# A nanobody against a PH domain-containing protein

A lone phenylalanine, the only aromatic residue at the site, sits in a helix near the C-terminus of the target, a PH domain-containing protein from Hyphomicrobiales. The binder is a nanobody. Every structure and binding outcome here comes from computation, not experiment.

Target sequence, possibly one domain of the protein: MASIQEAPSKLVLKAGSTTLTFDKDSGKAILQQKMLLWNKKPVEFPLSEIDDIAVKSDVDGMSGAPIHHSVMHRRNGEITVLTTEEAKDAAETVKKLRGFVGLQS

Starting nanobody: QVQLVETGGGLVQAGGSLRLSCAASGSTSSLFLMGWFRQAPGKEREFVATINLVRLKTYYADSVKGRFTISRDNGKNMVYLQMHSLKPEDTAIYYCAASTEPTSTKLEDYAYWGQGTQVTVSS

Backbone model:
């Protein structure tokens, strides 16, 4: 389950083992991920690198069911921040993230 | 409330350069845009340039593209308008403005305004 805690200058998304923080005061995003055997080092990048945030829909190769990703498109690559079978959850996540960083709805 | 204070206006000869500054204070975390509008005598206030404060995306009026550069000081609530190759038709009162809209060049979408600073370009 994804959760978003939002304040005027800071947003924290928690989804599974992923924590994404946007901080307007520092102008930075921080991505933290826990792996099965170790914690991956946090990745920090400027909010200005974010070009778009969108839903990417696909089909799960094992089950054949629809699967939906909330994807952050950066100049230097994509980050998937949420994967869910619930299209509504992926879309709501995208909407909140877009609103926080000043992308049009 | 948000307060905006412009500095840097003055008299300059055609072909010259000038840098305007705008300081924002108050409840600035909800702002997405800070930018500049100008009003020449007898004319309507018109858009000049604006910058998105979060993603640093910039927008310019066609009449100033290539001559003016808008920028933000990281970690400060300061926005700058660097003006080069100034022309007599750039003469105007320049107003700093701020918006909670993420991408707009329309005057009505800017809720906060400074008192303006005069820029005069002599031939």
């Amino acid at each position: 389950m994804a959760s978003i805690q939002e304040a005027p200058s800071k947003l924290v998304l928690k989804a599974g083992s992923t924590t994404l923080t946007f901080d307007k005061d520092s102008g930075k995003a921080i991505l933290q991920q826990k792996m099965l055997l170790w914690n991956k080092k946090p990745v920090e990048f400027p909010l200005s690198e974010i070009d778009d945030i969108a839903v990417k829909s696909d089909v799960d190769g094992m089950s054949g069911a629809p699967i939906h990703h909330s994807v952050m498109h950066r100049r230097n690559g994509e980050i998937t921040v949420l994967t869910t079978e619930e299209a509504k959850d992926a879309a709501e996540t995208v909407k909140k993230l877009r609103g926080f960083v000043g992308l049009q709805s | 409330q948000v307060q905006l204070v412009e500095t840097g206006g003055g008299l300059v000869q055609a072909g010259g350069s000038l840098r305007l500054s705008c300081a924002a204070s108050g409840s600035t975390s909800s702002l997405f845009l800070m930018g500049w509008f100008r009003q020449a005598p007898g004319k309507e206030r018109e858009f000049v340039a604006t910058i998105n404060l979060v993603r640093l995306k910039t927008y310019y009026a066609d009449s100033v593209k290539g001559r003016f550069t808008i920028s933000r000081d990281n970690g400060k609530n300061m926005v700058y308008l660097q003006m080069h190759s100034l022309k007599p038709e750039d003469t105007a009162i320049y107003y700093c403005a701020a918006s909670t809209e993420p991408t707009s060049t329309k005057l009505e979408d800017y809720a906060y305004w400074g008192q303006g600073t005069q820029v005069t370009v002599s031939s």

Numbering runs sequentially along each chain, not by an antibody scheme. In the starting model, the binder's CDR1 reaches target Pro8, Phe100 and Gly102. CDR2 spans target Lys24, Leu47, Ser48 and Val101 to Leu103, while CDR3 meets target Gly102 and Gln104.

Each trial mutates the best design so far, called the reference, and is compared with it.

## CDR3 and the target's C-terminal loop

What happens to predicted affinity when P102L is introduced into the binder? It falls. Binder Pro102, in CDR3, rests against target Gly102, but with leucine the complex cannot be modelled reliably. Proline's ring may help hold the loop in shape. The starting design remains the reference.

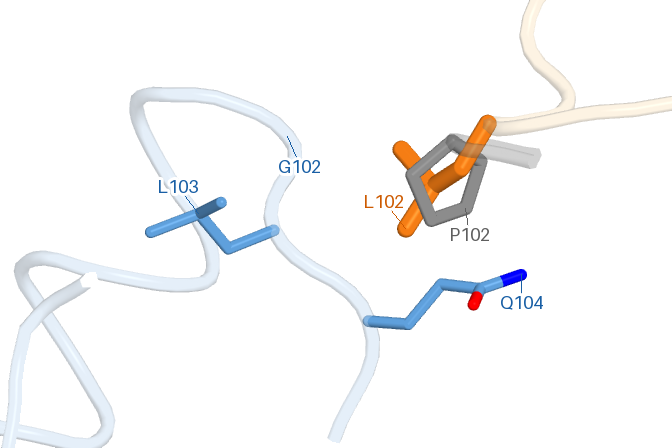
P102L beside target Gly102, Leu103 and Gln104, with the old side chain in gray, the new one in orange and target residues in blue. These views use one predicted model apiece and draw its polar contacts as dashes; the text counts only contacts that most of the models share.

Does P102R represent an improvement in predicted binding? No, it is about the same, and the reference stays. Arginine keeps the contact with target Gly102, adds Gly99 and Leu103, and hydrogen-bonds to the Gly99 backbone. Binder Arg55 also reaches target Ile50. These gains may only offset the loss of proline's rigidity.

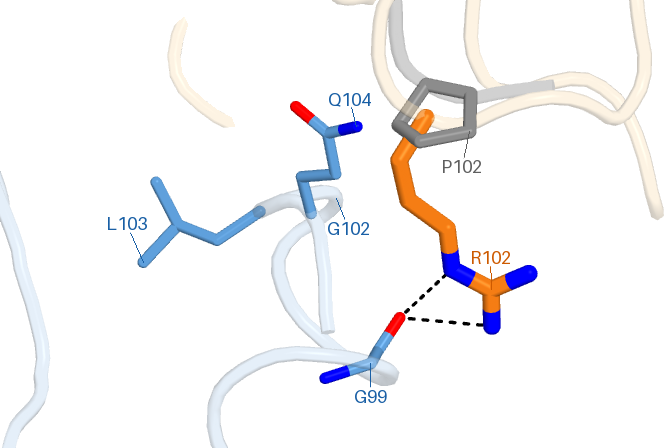
P102R with target Gly99, Gly102, Leu103 and Gln104.

True or false: P102Y is predicted to weaken the binder. True, and by a large margin, so it is dropped. No trustworthy placement replaces proline's contact with target Gly102. A stiff aromatic ring may be harder to accommodate here than arginine's flexible chain.

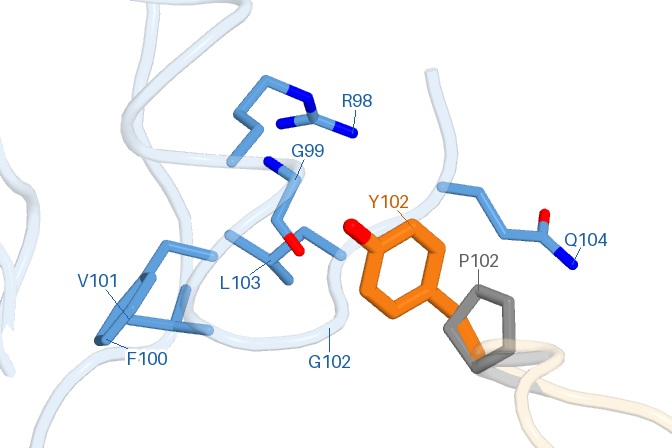
P102Y, laid onto the earlier design's pose, with target Arg98 through Gln104.

## CDR1, CDR2 and the surfaces they face

Does S29Y lose or gain predicted affinity relative to the reference? It gains. Binder Ser29, in CDR1, touches only target Pro8. Tyrosine lies against Pro8, Ser9 and Asp25, hydrogen-bonds to Asp25, and makes another hydrogen bond from its backbone to Lys24. Binder Arg55 also picks up target Ile50. A broad ring with a polar tip appears to suit these partly polar loops, and this variant becomes the reference.

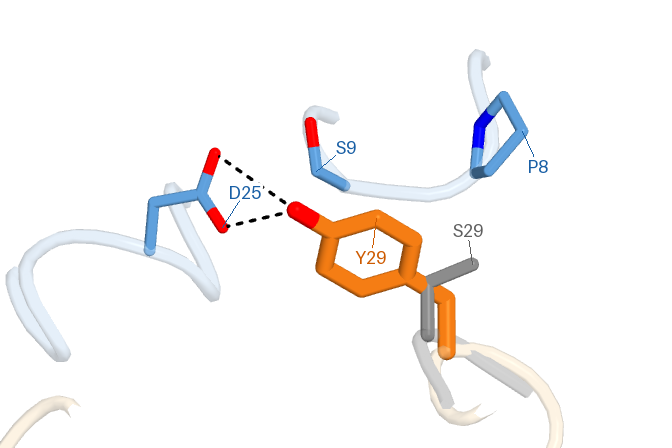
S29Y with target Pro8, Ser9 and Asp25.

What is the expected binding outcome of R55L? Probably unchanged binding. Binder Arg55, in CDR2, contacts target Ile50, Val101 and Leu103 and hydrogen-bonds to the backbone of Val101 and Gly102. Leucine keeps just the Val101 and Leu103 contacts, and binder Pro102 loses a contact with target Leu103. A better hydrophobic match may balance these losses. The reference keeps its arginine.

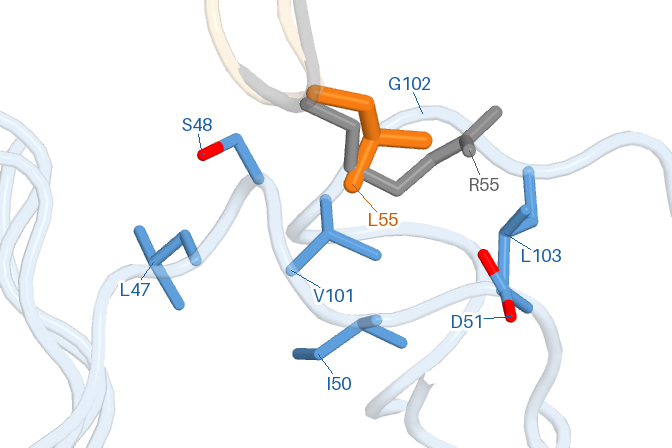
R55L among target residues including Ile50, Val101, Gly102 and Leu103.

What does Y29M/F32W do to predicted affinity? It reduces it sharply, and the pair is discarded. Methionine lacks the ring and hydroxyl of binder Tyr29. Tryptophan enlarges binder Phe32, the CDR1 residue that lies against target Phe100, Val101 and Gly102. The model cannot place this variant with confidence, and either mutation could be responsible.

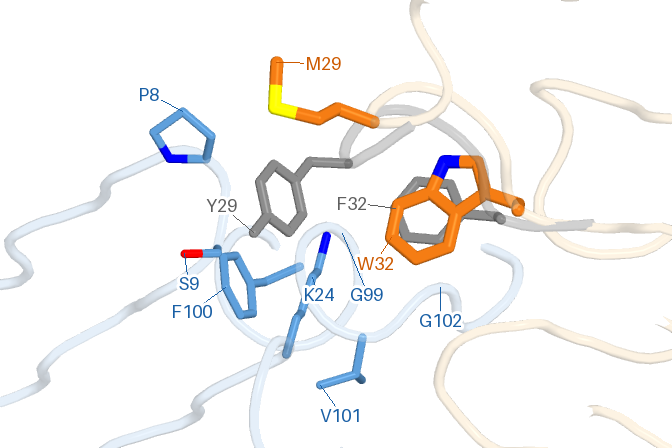
Y29M/F32W with target Pro8, Ser9, Lys24 and Gly99 through Gly102.

What happens to computed affinity with Y29L? It falls, so tyrosine stays. Leucine only grazes target Pro8 and Lys24, giving up the contacts with Ser9 and Asp25 and the hydrogen bonds. Hydrophobic bulk alone seems insufficient for this patch.

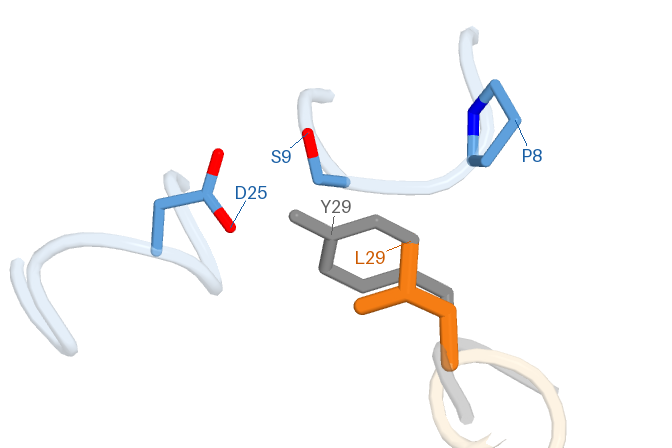
Y29L with target Pro8, Ser9 and Asp25.

Is Y29R a predicted improvement? No, it is a regression and is not kept. Arginine forms a salt bridge with target Asp25 and a hydrogen bond with Ser9, while binder Arg55 gains a hydrogen bond to the target's Ile50 backbone. However, tyrosine's close packing and backbone bond to target Lys24 disappear. Pairing charges apparently does not make up for them.

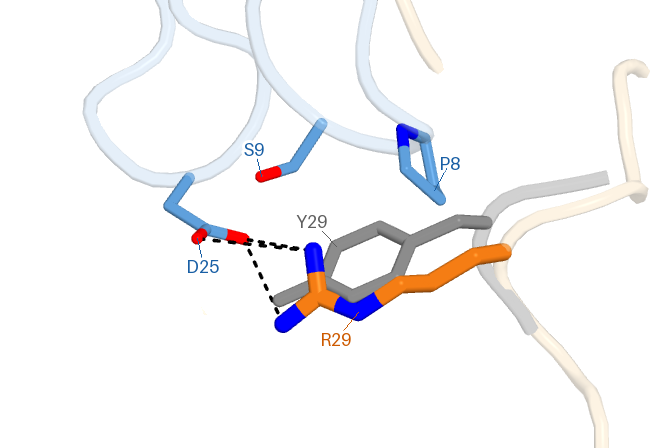
Y29R with target Pro8, Ser9 and Asp25.

True or false: Y29R/L56W lowers predicted affinity. True, it lowers it greatly, and the reference stands. Besides removing tyrosine's contacts, the pair puts a bulky ring in place of binder Leu56, which rests on target Ser48. No dependable bound structure emerges. The drop exceeds that of Y29R alone, suggesting that tryptophan adds a penalty, at least alongside arginine.

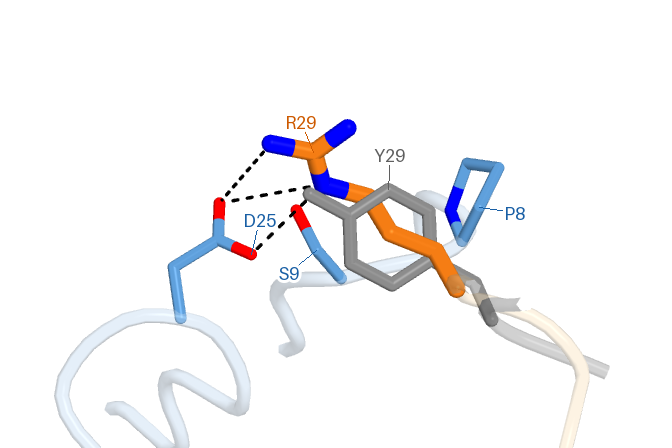
The Y29R mutation of this pair with target Pro8, Ser9 and Asp25.

Is Y29F/T103A predicted to lose or gain affinity? It loses affinity and is set aside. Phenylalanine still covers target Pro8, Ser9 and Asp25, but the hydrogen bonds to Asp25 and Lys24 are gone. In CDR3, alanine touches target Gln104 without threonine's hydrogen bond. Binder Arg55 also loses its contact with target Ile50 and its bond to the Val101 backbone. Both mutations remove a hydroxyl, and their effects cannot be separated here.

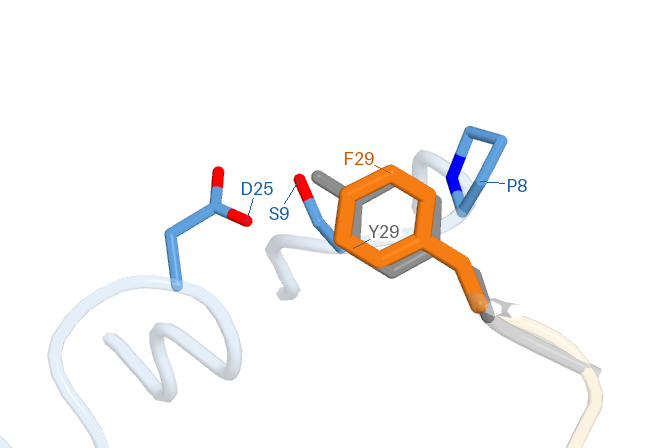
The Y29F mutation of this pair with target Pro8, Ser9 and Asp25.

What outcome is expected from F32W alone? Probably much weaker binding, so phenylalanine is retained. Binder Phe32 fits against target Phe100, Val101 and Gly102, whereas tryptophan yields no reliable complex. The larger ring may not fit where the target's helix ends. This mutation could by itself account for the result of Y29M/F32W.

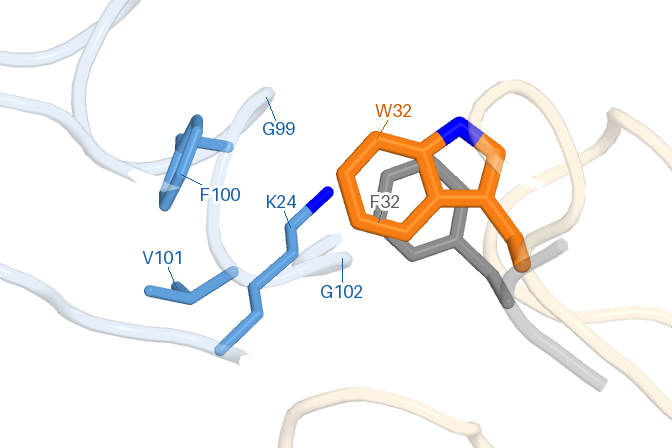
F32W with target Lys24 and Gly99 through Gly102.

What does the CDR2 pair N52Q/V54Y do to predicted affinity? It raises it, and the variant becomes the reference. Binder Asn52 hydrogen-bonds to the backbone of target Gly102, which glutamine merely brushes. Tyr54 keeps valine's contacts with target Lys24 and Leu47, gives up Val101, and adds a backbone-to-backbone hydrogen bond with Ser48.

Other binder residues adjust too. Tyr29 now lies against target Lys24. Arg55 stops packing against target Ile50 and moves its hydrogen bonds from the backbone of Val101 and Gly102 to that of Ile50 and Asp51. The gain may reflect this wider rearrangement, and neither mutation can be credited alone.

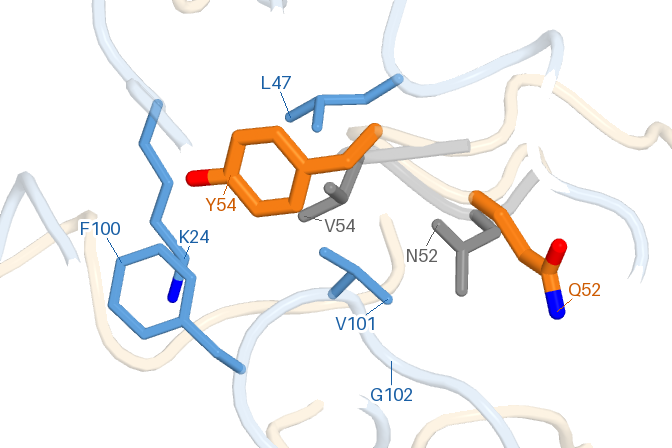
N52Q/V54Y with target Lys24, Leu47, Phe100, Val101 and Gly102.

What happens to predicted affinity when Y29F is introduced on its own? It falls steeply, and tyrosine stays. Phenylalanine preserves the contacts with target Pro8, Ser9, Lys24 and Asp25, along with the backbone bond to Lys24. The hydrogen bond to Asp25 is lost, and binder Phe32 slips off target Phe100. Since only a hydroxyl has been removed, its bond to Asp25 probably helps seat CDR1.

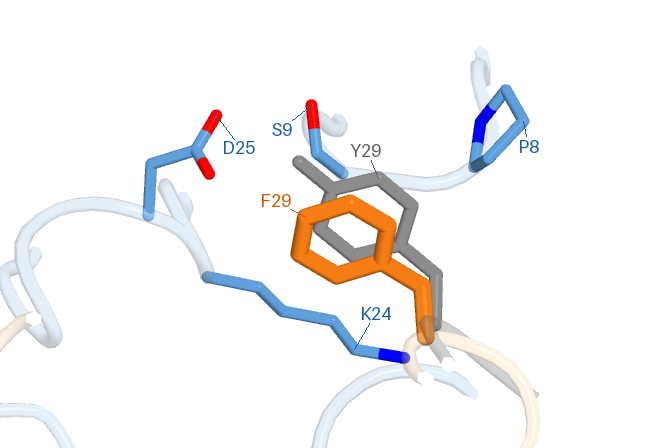
Y29F with target Pro8, Ser9, Lys24 and Asp25.

Does Y29R improve predicted binding in the present reference? No, it is a large regression and is discarded. A salt bridge with target Asp25 replaces all of tyrosine's contacts. Binder Phe32 loses target Phe100, and binder Tyr54 loses target Leu47 and its bond with Ser48. The ring at position 29 thus seems to support contacts well beyond its own.

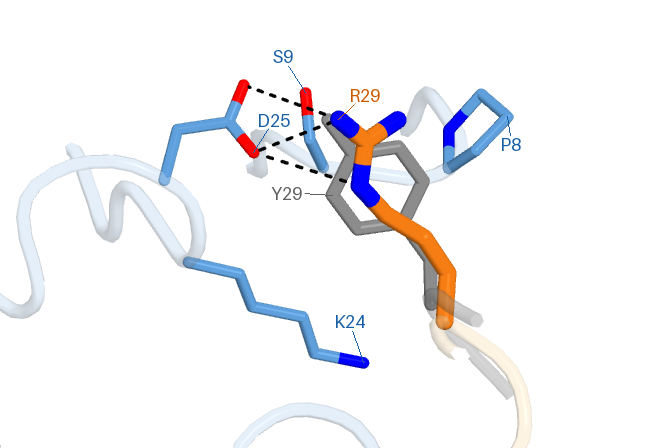
Y29R with target Pro8, Ser9, Lys24 and Asp25.

True or false: Y29S/Y54I makes the binder weaker in the model. True, much weaker, so both tyrosines remain. Serine retains only the contact with target Pro8 and the backbone bond to Lys24, apparently being too short to reach Asp25. Isoleucine touches target Lys24, Leu47 and Val101 but lacks the backbone bond with Ser48. Both changes could contribute.

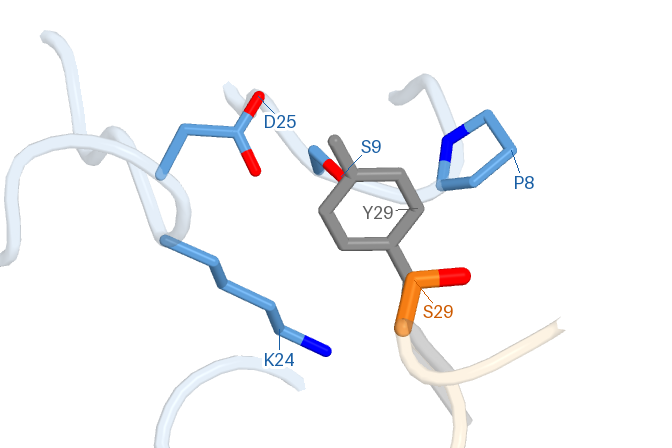
The Y29S mutation of this pair with target Pro8, Ser9, Lys24 and Asp25.

Does Y29L/R55H lose or gain computed affinity? It loses a great deal and is not carried forward. The pair removes Tyr29's ring and hydroxyl as well as the arginine that bonds to the backbone of target Ile50 and Asp51. The resulting structure is too uncertain to show new contacts. Y29L already lowered predicted affinity in an earlier reference, so histidine's share is unknown.

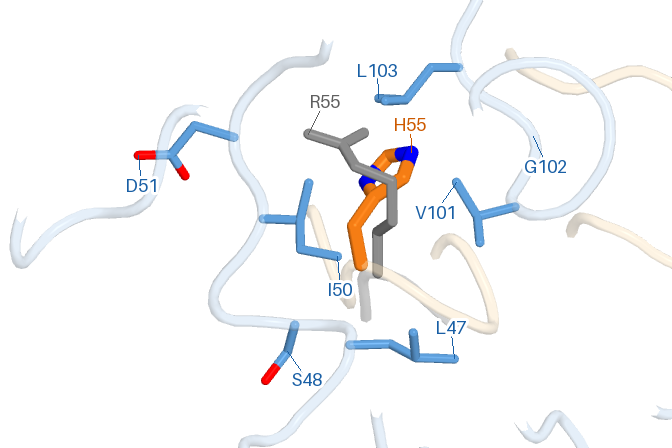
The R55H mutation of this pair among target residues including Ile50, Asp51, Val101 and Leu103.

What is the expected outcome of R55L in the present reference? Probably improved binding, and the mutation is kept. Here Arg55 hydrogen-bonds to the backbone of target Ile50 and Asp51 but packs only against Leu103. Leucine gives up those bonds and contacts both Val101 and Leu103.

The same mutation was neutral before N52Q/V54Y, when arginine still touched target Val101 and bonded to its backbone. Leucine may now help because it covers a hydrophobic spot that binder positions 54 and 55 had both vacated.

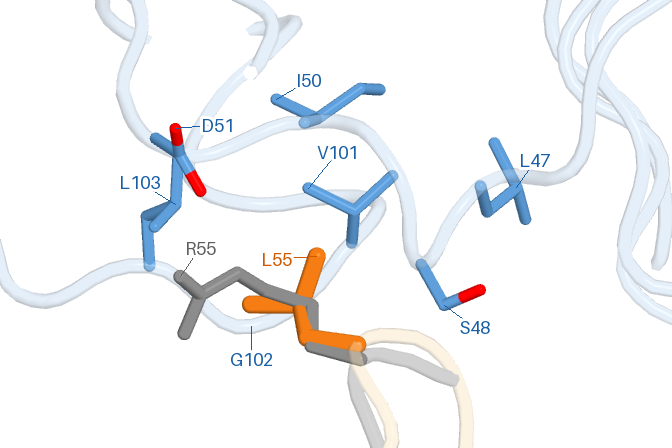
R55L among target residues including Ile50, Asp51, Val101 and Leu103.

## The whole interface

The best design carries S29Y/N52Q/V54Y/R55L. It is predicted to bind far better than the starting nanobody, and its interface is modelled with confidence.

Final nanobody: QVQLVETGGGLVQAGGSLRLSCAASGSTYSLFLMGWFRQAPGKEREFVATIQLYLLKTYYADSVKGRFTISRDNGKNMVYLQMHSLKPEDTAIYYCAASTEPTSTKLEDYAYWGQGTQVTVSS

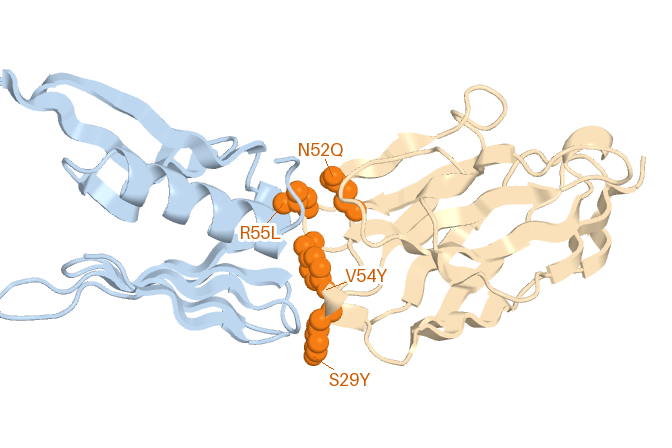
The final complex, with the target in pale blue, the binder in pale orange and side chains that differ from the start as orange spheres.

In CDR1, the predictions favor tyrosine at binder position 29, with its ring across target Pro8, Ser9 and Lys24 and its hydroxyl bonded to Asp25. Position 32 favors phenylalanine over tryptophan against target Phe100, Val101 and Gly102.

In CDR2, they favor Tyr54 beside target Lys24, Leu47 and Ser48, introduced together with Gln52. With that pair in place, position 55 prefers hydrophobic leucine against target Val101 and Leu103. Binder Leu56 remains against target Ser48.

In CDR3, compact Pro102 suits target Gly102, although arginine is tolerated in the starting design. Binder Thr103 supplies a hydrogen bond to target Gln104, but its value is never tested alone.

The predictions argue against tryptophan at binder position 32 and possibly 56, and against leucine or tyrosine at 102. Most consistently, they disfavor replacing Tyr29, whether with a hydrophobic side chain, a salt-bridging arginine or the same ring without its hydroxyl.